Researcher: The starting design is a 65-residue minibinder against an LprI family lysozyme inhibitor from Pseudomonadota. How does it sit?

Target sequence: MKRLLWLLLMASSSSMALDCNNATTTLDMNECAAQEQQVVEARLNEVYRNVMKHLEGNEDHYPEVRAKLLEGQRAWIKFREADCEAQYILHQDGTMRNLVHIGCMQSHAEQRIKSLQAFIGSD

Starting design: MSEEIMEIIKELTPEALKSKASARKMFLFLNKFENKQRLEGKLSPEDAEKIIEFLRALDRVINSD

Modeller: All structures and outcomes here are computed, and none has been tested experimentally. The binder's second helix lies along target helices, with F27 and L28 against a nonpolar patch formed by target M29, M96, L99 and V100. Binder R38 and K32 form salt bridges with target D83 and E110, respectively. From the third helix, D59 hydrogen-bonds to the target loop at T95 and M96.

Researcher: Is E34Y, in the second helix, a gain-of-affinity replacement?

Modeller: Yes, predicted affinity improves. Glutamate only grazes target Q87, whereas tyrosine rests against it and forms a hydrogen bond, plausibly helping through both ring and hydroxyl. This candidate becomes the parent sequence.

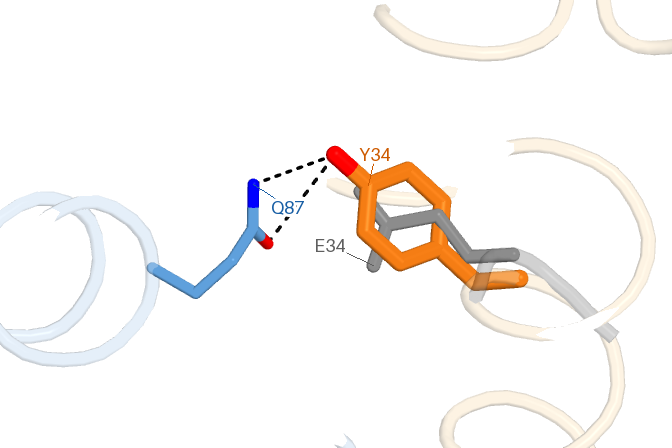
E34Y beside target Q87, with the old side chain gray, the new one orange and target residues blue. Throughout, dashed lines are the polar contacts of just the one model drawn; some don't hold up in repeat predictions, and the text doesn't count them.

Researcher: Are L28V and Y34L together likely to harm binding?

Modeller: Yes, likely very harmful. The shorter valine hardly reaches target M29 and L99, and leucine gives up target Q87. Binder L55 and R56 also lose their contacts with target H91 and L90. Neither replacement is isolated, and the parent sequence stays.

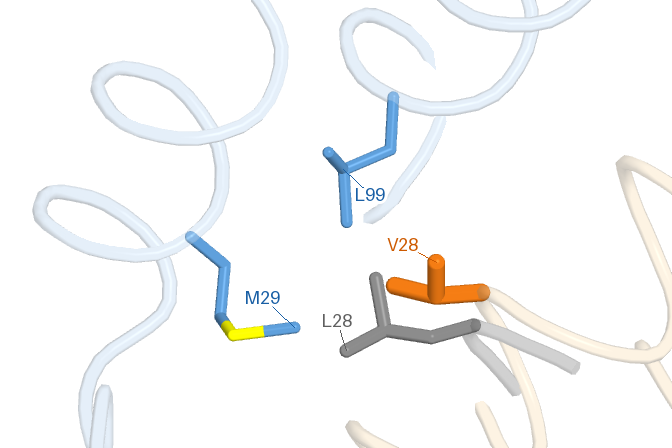
L28V with target M29 and L99.

Researcher: Is the candidate with R24K and R38I going to bind worse?

Modeller: Yes, far worse in the prediction. Lysine keeps arginine's contacts with target T24 and M29 and adds a backbone hydrogen bond. Isoleucine, however, loses the salt bridge to target D83, and both it and binder Y34 come away from target Q87. That makes position 38 the likelier cause.

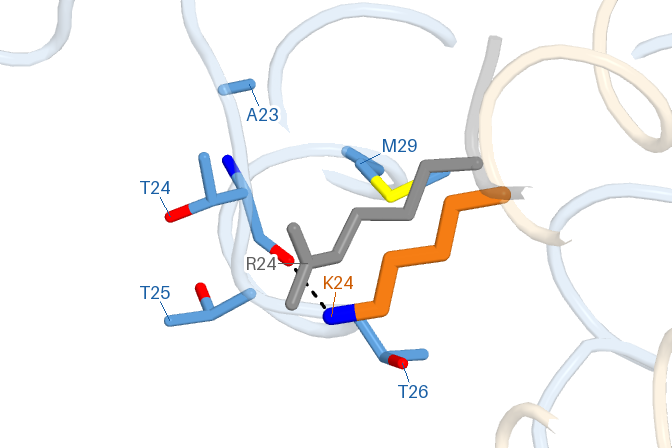
R24K with target A23, T24, T25, T26 and M29.

Researcher: Give a verdict on I5T with I52V: tighter, looser or the same?

Modeller: Tighter, as modelled. Position 5, in the first helix, stays clear of the target either way. In the third helix, I52 leans on target L90, while valine merely brushes target H91. The contacts do not explain the gain. Both replacements enter the parent sequence.

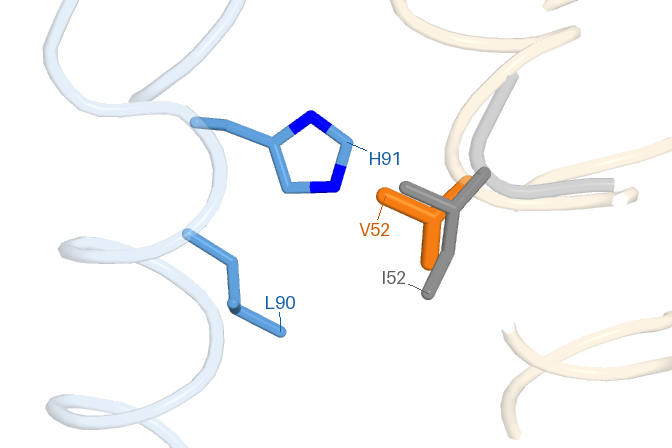
I52V with target L90 and H91.

Researcher: Would N31Y, E40S and D59Y make the binder better?

Modeller: Probably not; the prediction looks far worse. Y31 presses against target L99 and G103, which asparagine only skims, and position 40 remains peripheral. Y59 keeps some hydrogen bonds to the target loop but loses the one to its T95 backbone. Despite new contacts elsewhere, binder F27, L28 and Y34 lose target V100, L99 and Q87, respectively. The added rings may disturb their neighbours' fit.

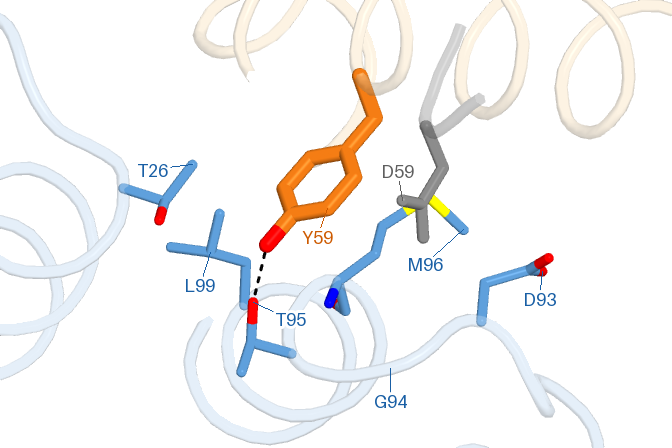
D59Y with target T26, G94, T95 and M96.

Researcher: Do F27L, N31Y and D59L together gain affinity?

Modeller: No, predicted affinity falls sharply, and the binder settles in a different position. Y31 gains contacts, but L27 trades target M96 and V100 for M29. Leucine at 59 has no polar group to reproduce aspartate's hydrogen bonds with the target loop. Both losses could contribute.

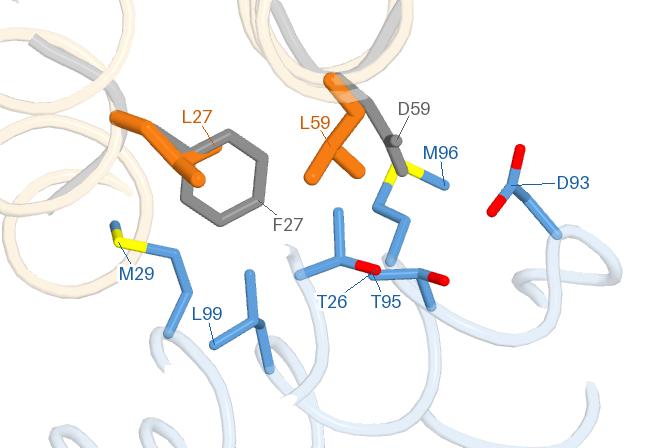
D59L and F27L with target M29, T95, M96 and L99, the old binder laid onto the new pose.

Researcher: Are L28V, N31W and R56I likely to be harmful?

Modeller: Yes, likely severely so. Valine keeps target M29 and L99 this time, and tryptophan reaches target V100 and C104. But isoleucine loses arginine's hydrogen bond to the target L90 backbone, while binder Y34 and N35 slip off target Q87 and C104. Crowding at 31 and the missing bond are both plausible causes.

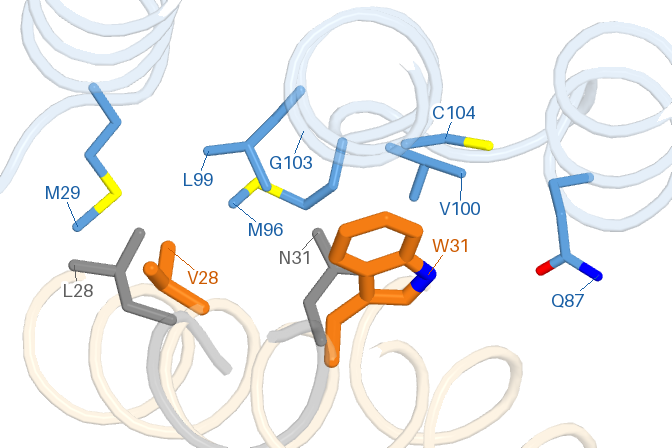
N31W and L28V with target M29, L99, V100 and C104.

Researcher: Is the candidate with R24I and N31L going to bind worse?

Modeller: Yes, it is predicted to be worse. Isoleucine still meets target T24 and M29, and leucine settles against target L99 and V100 more fully than asparagine. Yet binder F27, L28 and N35 lose target V100, M29 and C104, respectively. This pair alone cannot show which replacement is responsible.

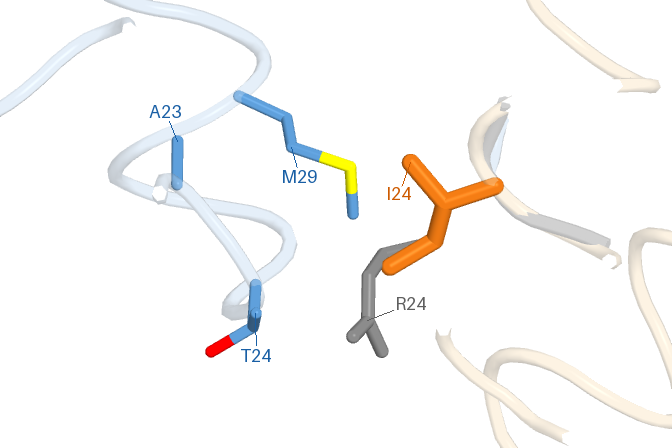
R24I with target A23, T24 and M29.

Researcher: What is the verdict on Y34L, N35S and L55Y?

Modeller: Much looser, by prediction. L34 again leaves target Q87. Serine exchanges asparagine's snug fit against target C104 and S107 for a hydrogen bond to S107. Y55 keeps target H91 and adds V100, but binder R56 loses its bond to target L90. The new contacts apparently cannot offset the losses.

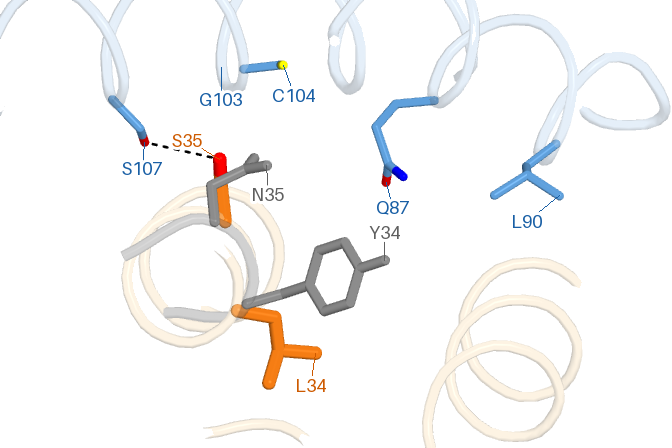
N35S and Y34L with target Q87, C104 and S107.

Researcher: Would K32R with Y34F make the binder better?

Modeller: Probably not; modelled binding looks worse. K32 has only glancing contacts in this parent sequence, and arginine forms salt bridges with target E36 and E110. Phenylalanine, though, lacks tyrosine's hydroxyl and scarcely meets target Q87. That suggests the hydroxyl matters, although its effect is not isolated.

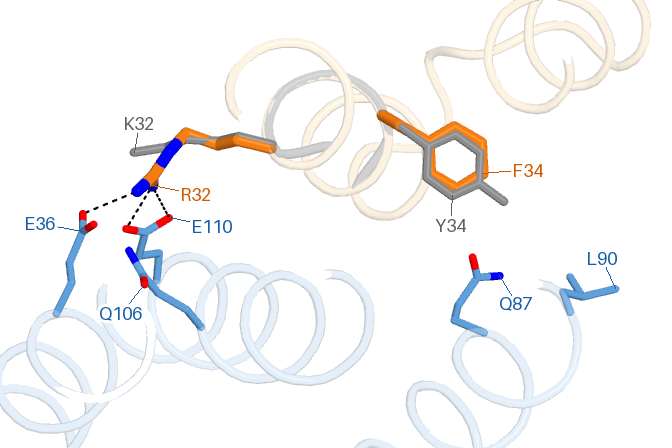
K32R and Y34F with target E36, Q87 and E110.

Researcher: Is R38Q a gain-of-affinity replacement?

Modeller: No, it reduces predicted affinity. The shorter, neutral glutamine loses the salt bridge to target D83 and the contact with target Q87, and binder N35 leaves target C104. As a lone replacement, it shows that arginine matters here, probably for its charge and reach.

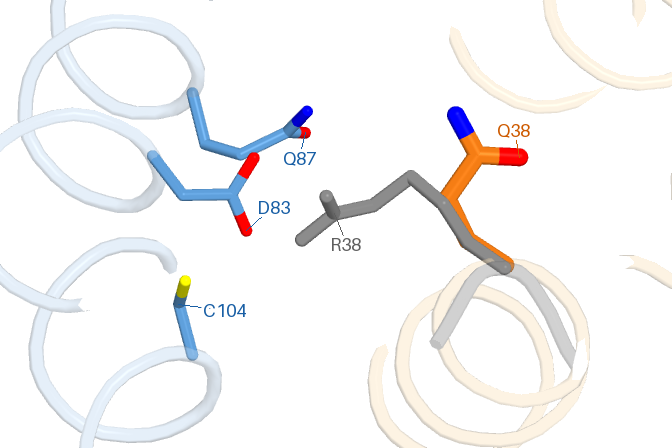
R38Q with target D83, Q87 and C104.

Researcher: Are R24K and F27H likely to harm binding?

Modeller: Yes, a large loss is expected. Lysine keeps target M29 but moves from target T24 to a hydrogen bond with the A23 backbone. Histidine retains target M96 while losing L99 and V100. A smaller, polar ring probably suits that greasy patch poorly, though lysine may share the blame.

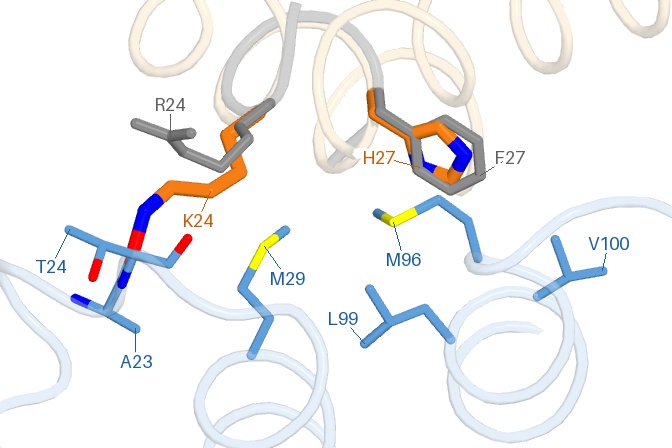
R24K and F27H with target A23, M29, M96, L99 and V100.

Researcher: Is the candidate with N31L, R56K and N63A going to bind worse?

Modeller: No, it is predicted to bind better. Leucine again lies against target L99 and V100, and lysine preserves the bond to the target L90 backbone. Alanine drops asparagine's hydrogen bonds to target T26 and T95 but still touches T95. The nonpolar fit at 31 may help, but N31L also appears in the weaker R24I candidate, so it cannot take sole credit. All three join the parent sequence.

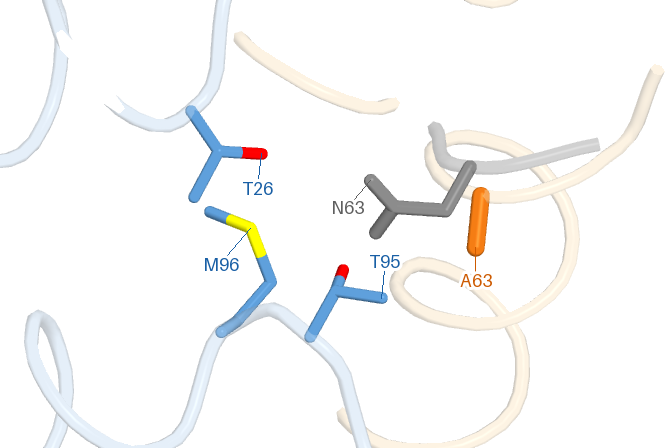
N63A with target T26, T95 and M96.

Researcher: Tighter, looser or the same for Y34L, R38M and A63R?

Modeller: Much looser in the prediction, which finds no reliable placement for the binder, so new contacts cannot be described. In the parent sequence, Y34 and R38 engage target Q87 and D83, and A63 touches target T95. Removing both polar anchors may be the cause.

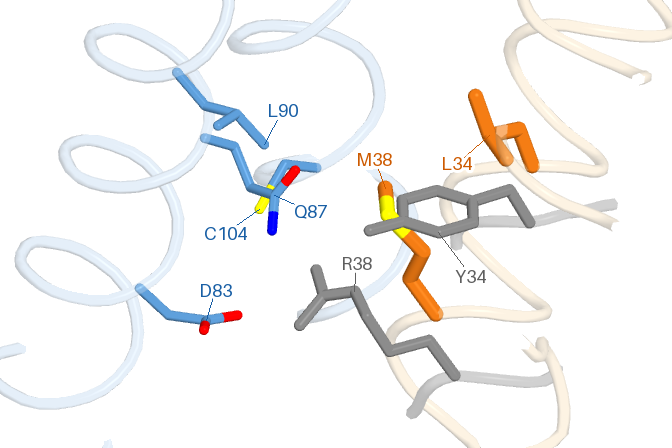
R38M and Y34L with target D83, Q87, L90 and C104.

Researcher: Would R24V, E40A and D59E make the binder better?

Modeller: Probably not; predicted binding looks far worse. Valine keeps target M29 but loses T24, backbone hydrogen bond included. Position 40 stays marginal. Glutamate keeps the target loop's backbone bonds but loses the T95 side chain, and binder F27, L28 and L31 each shed part of the nonpolar patch. Even with charge preserved, the extra length at 59 may spoil the fit.

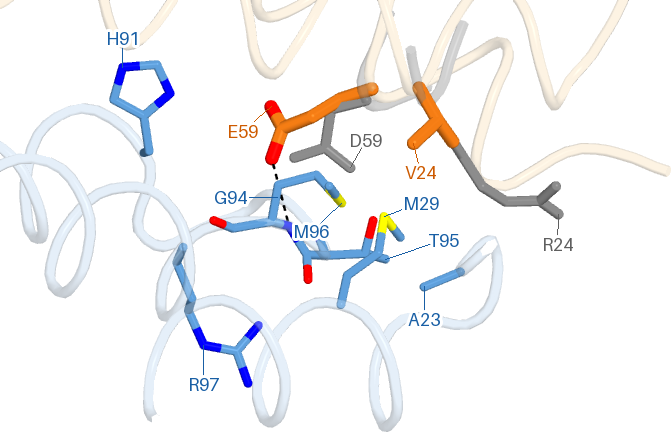
D59E and R24V with target M29, G94, T95 and M96.

Researcher: Do E3D, A21E and F54L together gain affinity?

Modeller: No, predicted affinity is about unchanged. These positions, one in each helix, make no lasting contact with the target before or after, which probably explains the indifference. The parent sequence stays.

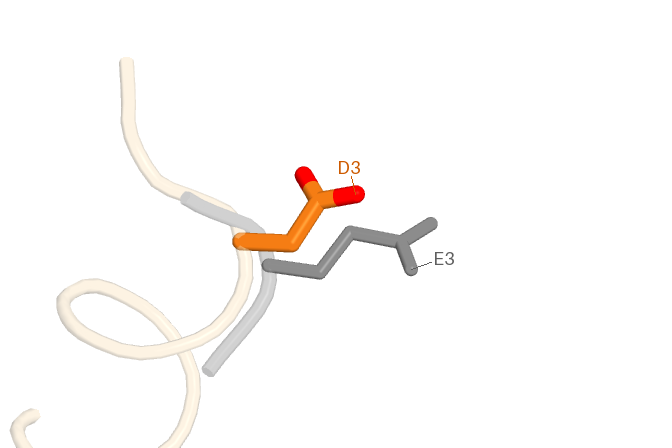
E3D, with no target residue close enough to be drawn.

Researcher: Which design is best overall?

Modeller: The one carrying I5T, N31L, E34Y, I52V, R56K and N63A. It is predicted to bind far better than the start, with a confidently modelled interface.

Final design: MSEETMEIIKELTPEALKSKASARKMFLFLLKFYNKQRLEGKLSPEDAEKIVEFLKALDRVIASD

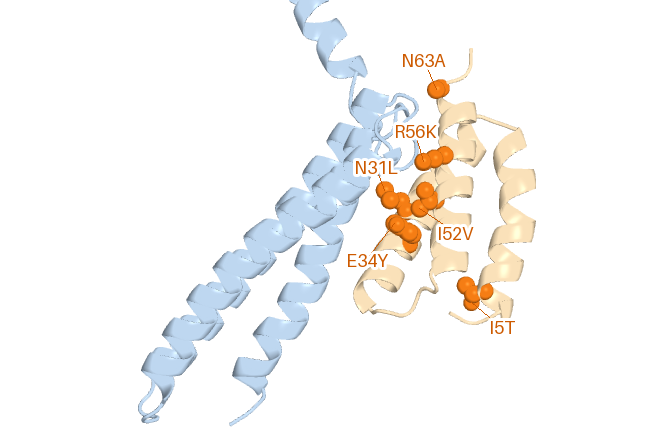
The whole final complex, with the target pale blue, the binder pale orange and side chains that differ from the start as orange spheres.

Researcher: What does this target want from a binder?

Modeller: The predictions favor nonpolar side chains, F27, L28 and L31, over the target's M29, M96, L99 and V100. Around them they favor well-matched polar groups: tyrosine at 34 for target Q87, arginine at 38 for target D83, aspartate at 59 for the target's T95 loop, and a hydrogen-bond donor such as lysine at 56 for the target L90 backbone. Binder R24, N35, L39 and L55 fill out the interface, and alanine suffices at 63.

The evidence is firmest at 34 and 38, where single replacements isolate the effects. The combined candidates argue, less directly, against large aromatics at 31, a smaller or polar residue at 27, losing the hydroxyl at 34, and replacing R24 or D59. The predictions do not favor new contacts that come at the cost of these anchors.